# Designing a nanobody against a bacterial dinitrogenase iron-molybdenum cofactor biosynthesis domain-containing protein

Target sequence: MDKIALIRIAVPTNDEVNIFPKMLGMADKMFIYEINEVQIKLIEKRNNPYAKTQQHLKTLDVYELLHDCEIIISAHIGKKGIQRLQERGVKLMYKKGNIQKALQDIL

Starting nanobody, numbered sequentially along its chain: EVQLVESGGGLVQAGGSLRLSCVASGIIFGNGLAAWYRQPPGNERDWVATILGDWTSYADSVKGRFTVSRDNAKNTLYLQMNSLEPEDTATYYCWDRKNQIWGQGTLVTVSS

Structure prediction before any mutation:
Amino acid sequence: MDKIALIRIAVPTNDEVNIFPKMLGMADKMFIYEINEVQIKLIEKRNNPYAKTQQHLKTLDVYELLHDCEIIISAHIGKKGIQRLQERGVKLMYKKGNIQKALQDIL
Amino acid sequence: EVQLVESGGGLVQAGGSLRLSCVASGIIFGNGLAAWYRQPPGNERDWVATILGDWTSYADSVKGRFTVSRDNAKNTLYLQMNSLEPEDTATYYCWDRKNQIWGQGTLVTVSS
Repeated sequence: MDKIALIRIAVPTNDEVNIFPKMLGMADKMFIYEINEVQIKLIEKRNNPYAKTQQHLKTLDVYELLHDCEIIISAHIGKKGIQRLQERGVKLMYKKGNIQKALQDIL
Repeated sequence: EVQLVESGGGLVQAGGSLRLSCVASGIIFGNGLAAWYRQPPGNERDWVATILGDWTSYADSVKGRFTVSRDNAKNTLYLQMNSLEPEDTATYYCWDRKNQIWGQGTLVTVSS
């Protein structure tokens, strides 16, 4: 089935209300939102199994965790993460604070 | 009065090109999410392309042939259609997410 204007947005969060205030890969969860013609809908609360990993490879694994997202809204993203995500055509939007407000401001 | 008005449709030979325009009045597109859809005769409306800020996305069937863009000074959304095929025959609609409104559509007919 062809895409019906569906856009997936990833938002890192620990408290499920606010955008995680530090580096993207350190967040416990990634909220996955899907936008269509009618609504923005939270479709998944995706756990980040790499949040506590101290290895340099956790950055790469986190970006693979978000392989299906076209947009990432985050307070911070590391330089290597920025480069890799931009090479994949991912839109990076830097925001802090409340998730719902950030989604409304962007859309 | 809030409306979207599409134009630029018509009859074109396969392999040809058309540029569709969608002019907004009563609202401003800005950098918001907007899209093009099409409805082939006797079929459901299908997604064609989306633009959000500078980010764009296309249905597989039109990738490499169609380009969506906007000109905020003219409050206009564009769809450049190249290498047209008979299967592209449809009424093309623009859509604005923020205001959740559709245009009236413009008919594109591609002959062999």

All structures and changes in binding described here were computed for each variant rather than measured.

## 1. L33V/W55Q

In the starting design, the first baseline, CDR1 residue L33 rested on target I7, while W55 in CDR2 lay against target I7, E70 and K91. Put simply, L33V/W55Q was predicted to make the nanobody bind less tightly. No reliable pose emerged. Both substitutions removed nonpolar surface beside target I7, a plausible cause, although their effects could not be separated.

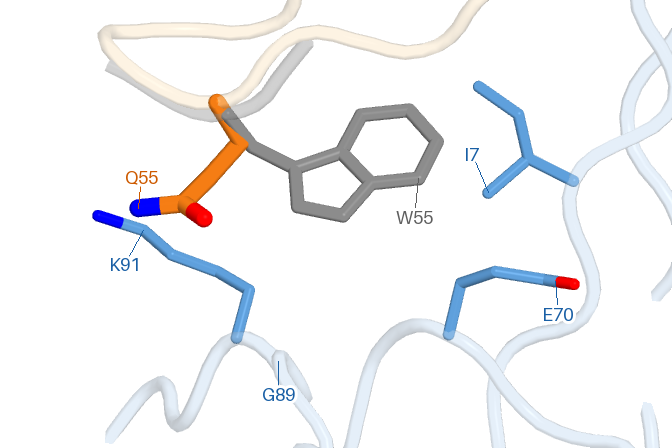
W55Q near target I7, E70 and K91, with the variant laid onto the earlier pose (old side chain gray, new orange, target residues blue). In every panel, a dashed line is a polar contact in that particular model; the text follows the consensus of the predictions, so the two can differ.

## 2. L33E/L52V

L33, the contact with target I7, was replaced together with L52 in CDR2, which touched target M93 and L107. The variant's modelled binding underperformed the baseline. Its position on the target was again uncertain. A carboxylate would be poorly accommodated on this hydrophobic patch, and valine might have been too short to reach it.

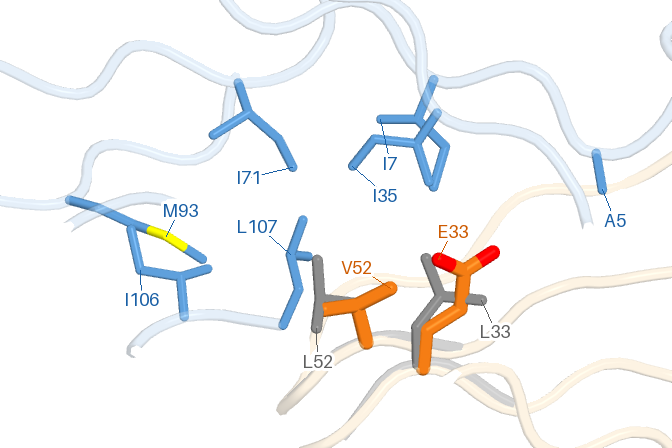
L33E/L52V near target I7, M93 and L107, with the variant laid onto the earlier pose.

## 3. R97W/K98R

In CDR3, R97 lay against target I35 and I40, whereas K98 had no stable contact. When R97W/K98R was evaluated, it gave a far tighter predicted binder and became the baseline.

W97 spread across target I35, E37, Q39, I40 and L107 and hydrogen-bonded to the backbone of target N36. R98 bonded to the backbone of target Q104, and binder L52 gained contact with target I71. A broad indole plausibly suited these aliphatic surroundings better than a charged group, but this trial could not apportion the gain.

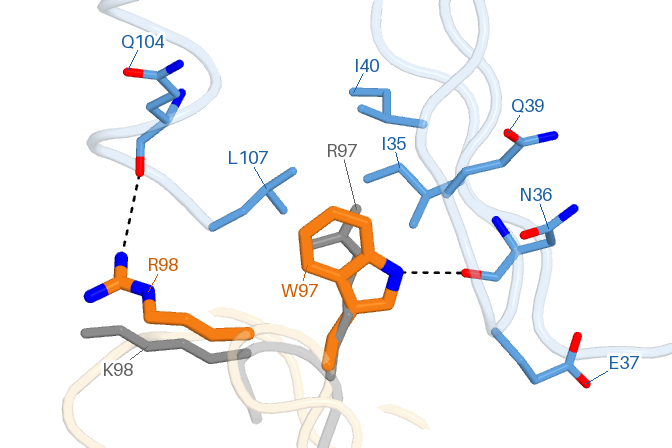
R97W/K98R with target I35, N36, I40, Q104 and L107.

## 4. L33V/W97L

Binder L33 now touched target I7 and L107, and W97 covered the site around target I35 and I40. Introducing L33V/W97L greatly lowered the predicted affinity.

V33 only grazed target I35 and I106. L97 kept target I35, I40 and L107 but lost E37, Q39 and the backbone bond to N36, while binder L52 left target M93 and L107. New contacts from binder W55, W95 and R98 did not compensate, suggesting that hydrophobicity without sufficient size was inadequate at one or both positions.

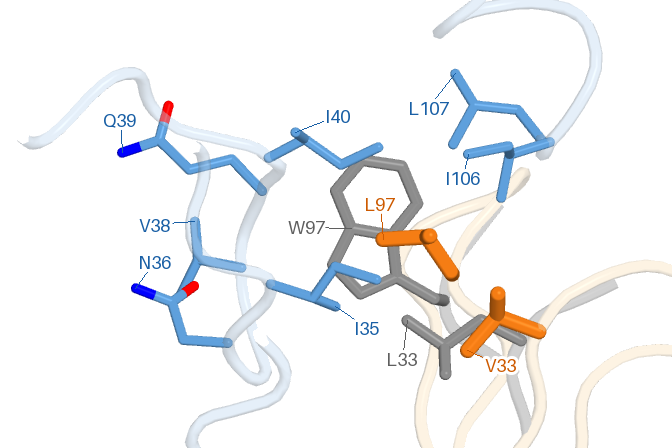
L33V/W97L with target I35, I40, I106 and L107.

## 5. L52Y

Binder L52 sat among target I71, M93, I106 and L107. In short, L52Y was expected to make the nanobody hold the target much less tightly.

Tyrosine touched target I71 and K91 and hydrogen-bonded to the backbone of I106. However, binder D54 lost its salt bridge to target K91, L33 lost target L107, and W97 lost its bond to target N36 while gaining packing against that loop. The ring was probably too bulky for the site and displaced its neighbours.

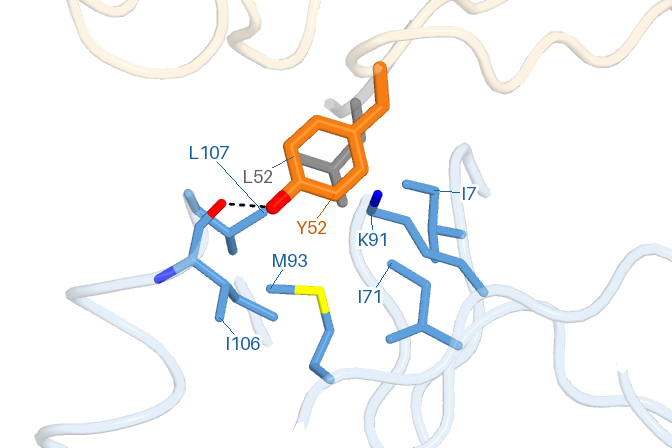
L52Y with target I71, K91, M93, I106 and L107.

## 6. G32D

G32 in CDR1 made only glancing contact with target I106 and L107. The predicted binding of the G32D variant fell below the baseline. Aspartate packed against target L107, while binder L52 lost target M93 and I106. An acid may have been unwelcome near target D105 and the chain's end, or the loop may have needed glycine's flexibility.

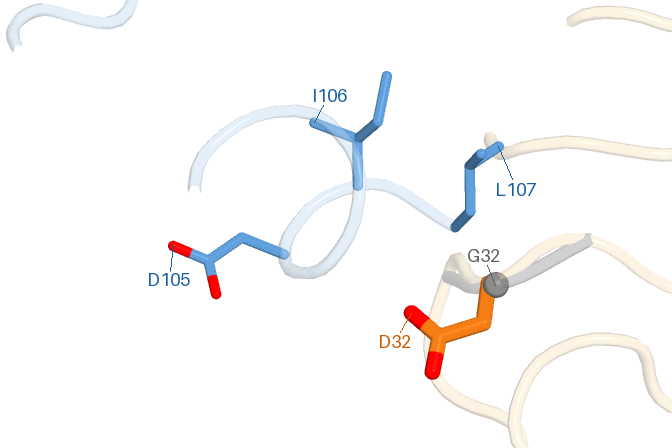
G32D with target D105, I106 and L107.

## 7. G53D

G53 in CDR2 had no persistent contact with the target. Evaluation of G53D yielded a tighter predicted binder, and the substitution was carried forward.

D53 lay against target K91 and formed a salt bridge with it, offering a second carboxylate to the lysine paired with binder D54. This charge complementarity probably explained the gain, which came even though binder L52 lost contact with target M93.

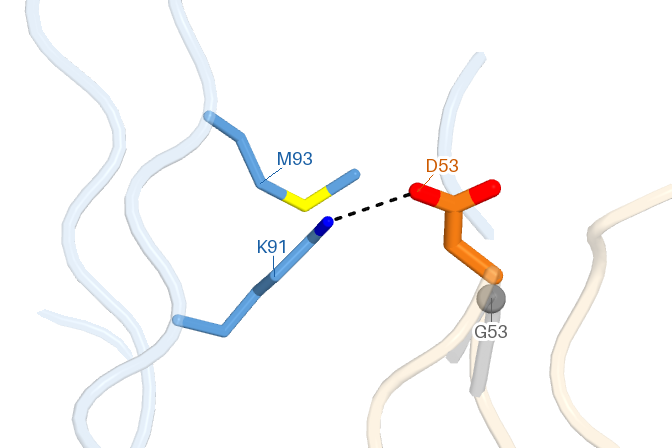
G53D with target K91 and M93.

## 8. D54Q/Q100Y

Binder D54 formed a salt bridge with target K91, and Q100 in CDR3 hydrogen-bonded to the backbone of target E37. Introducing D54Q/Q100Y reduced the computed affinity. Q54 found no steady partner, and Y100 packed against target V38 in place of the hydrogen bond. Loss of the charge pair was a plausible cause, although neither substitution was tested alone.

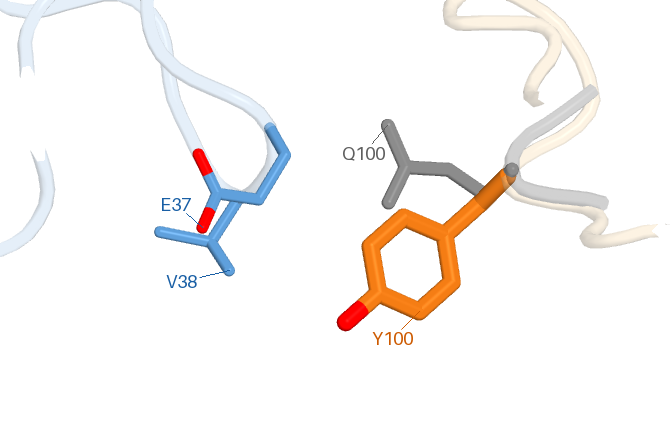
Q100Y with target E37 and V38.

## 9. W55F

Binder W55 lay across target I7, E70 and K91. Put simply, W55F left the nanobody predicted to bind about as before, and tryptophan was retained. Phenylalanine preserved all three contacts and added target I71. The position therefore appeared to use an aromatic face without requiring the larger indole or its nitrogen.

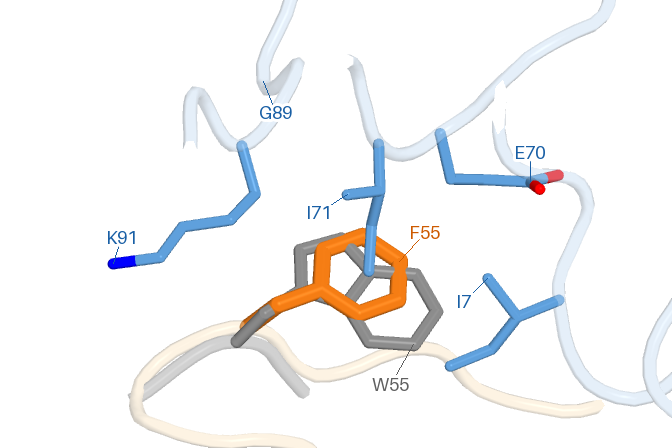
W55F with target I7, E70, I71 and K91.

## 10. D53G/W97H

Binder D53 paired with target K91, while W97 made its extensive contacts around target I35 and I40. The D53G/W97H variant's modelled binding fell far short of the baseline.

G53 no longer engaged the target, H97 retained only target I40 and L107, and binder Q100 lost its backbone bond to target E37. The reversion undid the gain of trial 7, and the smaller, more polar imidazole probably added to the loss by covering the hydrophobic site poorly.

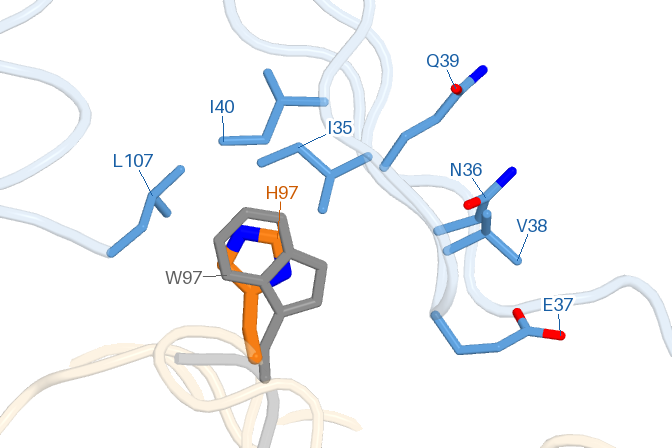
W97H with target I35, N36, I40 and L107.

## 11. D53R/R98L

Binder D53 held its salt bridge to target K91, and R98 bonded to the backbone of target Q104 and D105 while touching L107. Evaluated together, D53R/R98L produced a looser predicted binder.

R53 reached target M93 and I106 but gave up the salt bridge and approached the like charge of target K95. L98 scarcely met target L107, and binder L33 lost its backbone hydrogen bond to that residue. Charge reversal beside two lysines was probably unfavorable, although the lost hydrogen bonds may also have mattered.

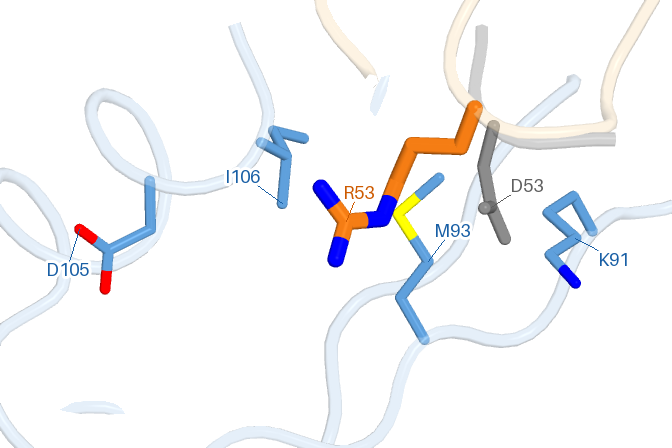
D53R with target K91, M93, D105 and I106.

## 12. W97F

Binder W97 contacted target I35, E37, Q39, I40 and L107 and bonded to the backbone of N36. Introducing W97F kept the predicted affinity at about the same level, and the baseline stood.

F97 touched only target I35, Q39 and L107, and the backbone bonds made by binder positions 97 and 100 both disappeared. Those bonds thus seemed dispensable when a nonpolar aromatic ring occupied the site.

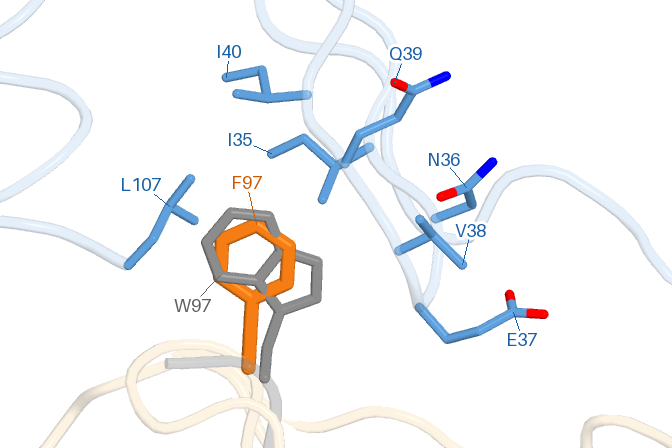
W97F with target I35, N36, Q39 and L107.

## 13. W97R

W97R restored the original arginine at the site bounded by target I35, I40 and L107, leaving binder R98 in place. In short, the nanobody was predicted to bind less tightly.

R97 touched only target I40. Binder L33 lost target I7 and its backbone bond to L107, and Q100 lost its bond to target E37, although T50 and W55 gained some packing. This single reversion indicated that tryptophan had contributed to the gain in trial 3, probably by covering nonpolar surface that arginine could not.

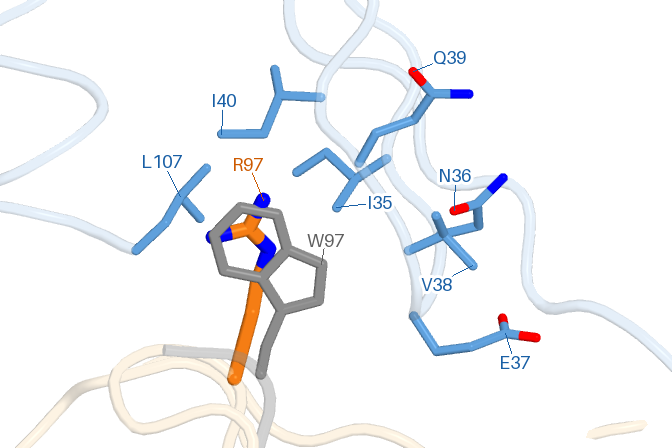
W97R with target I35, I40 and L107.

## 14. G32D

G32D was tested again, now alongside binder D53, with the glycine still just brushing target I106 and L107. The variant's computed binding underperformed the baseline. D32 again met target L107, while binder L33 lost target I7 and L52 lost target I106. The same result in two backgrounds suggested that aspartate here disturbed the adjacent leucines.

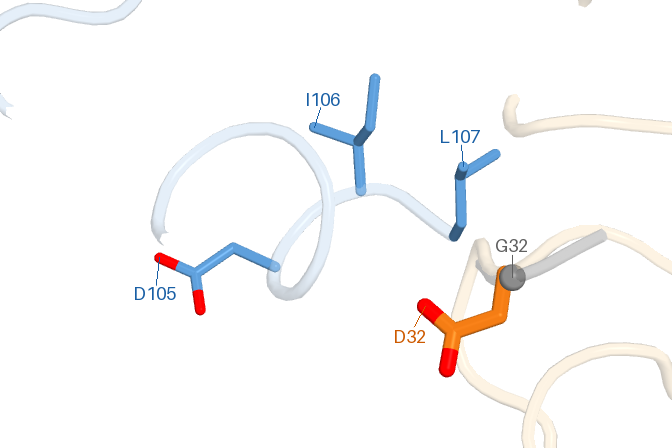
G32D with target D105, I106 and L107.

## 15. S57K/W95M

S57 in CDR2 had no lasting contact, and W95 in CDR3 rested against target E37. On evaluation, S57K/W95M was a tighter predicted binder and became the baseline.

K57 formed a salt bridge with target E70, and M95 preserved the contact with target E37. Binder W97 gained target V38 and a backbone bond to E37, while L52 lost target I106. The new charge pair may have helped, as may a flexible methionine that let W97 settle against the loop, but neither effect was isolated.

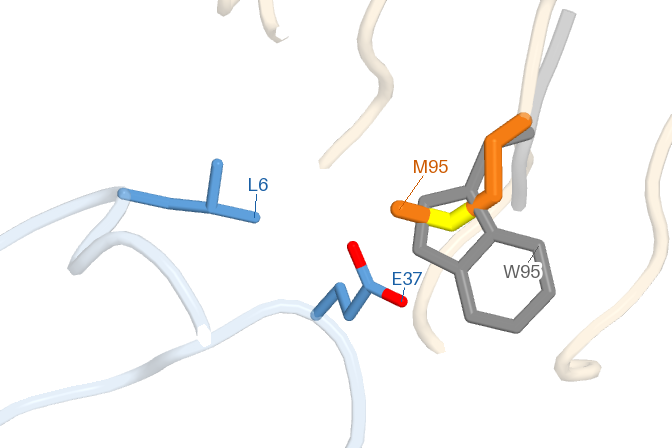
W95M with target L6 and E37.

## 16. N31D/R98K

N31 in CDR1 lightly touched target I106, while R98 bonded to the backbone of target Q104 and packed against L107. Introducing N31D/R98K left the expected affinity essentially unchanged, and the pair was not adopted.

D31 remained peripheral, K98 kept target L107 without the hydrogen bond, and binder L52 regained target I106. Unless the substitutions offset each other, arginine's backbone bond contributed little.

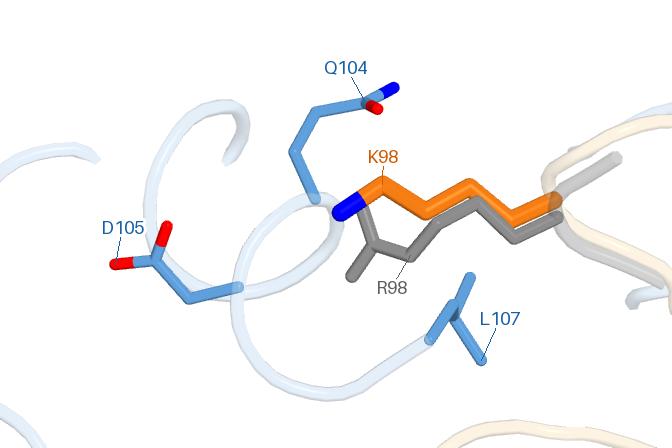
R98K with target Q104, D105 and L107.

## The best design and what the predictions favor

The best design came from trial 15 and carried G53D/S57K/W95M/R97W/K98R. It had a confidently modelled interface and was predicted to bind far more tightly than the starting nanobody.

Its sequence: EVQLVESGGGLVQAGGSLRLSCVASGIIFGNGLAAWYRQPPGNERDWVATILDDWTKYADSVKGRFTVSRDNAKNTLYLQMNSLEPEDTATYYCMDWRNQIWGQGTLVTVSS

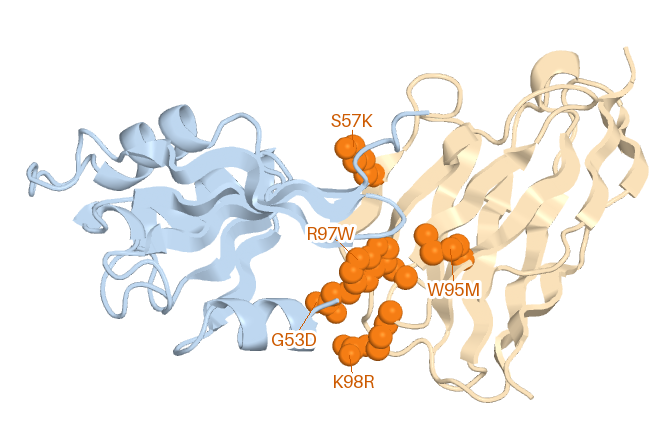
The final complex, with the target pale blue, the binder pale orange and side chains that differ from the start as orange spheres.

The predictions favored a hydrophobic centre bordered by complementary charges. Binder position 97, facing target I35, I40 and L107, did best with tryptophan or phenylalanine. Leucines 33 and 52 covered target I7, I71 and L107, and every variant that changed either did worse, although only L52Y was tested alone. Position 55 accepted tryptophan or phenylalanine over target I7, E70 and K91.

At the border, the models favored aspartate at binder position 53 opposite target K91 and, on evidence from paired substitutions, aspartate at 54 and lysine at 57, the latter opposite target E70. Position 98 tolerated either arginine or lysine. Binder Y37, M95, Q100 and W102 surrounded target E37, but their individual contributions were not established.

The predictions argued against aspartate at binder position 32, tyrosine at 52 and arginine at 97. Less directly, they disfavored leucine or histidine at 97, shortened or polar replacements in the hydrophobic centre, and a positive charge at 53 near target K91 and K95.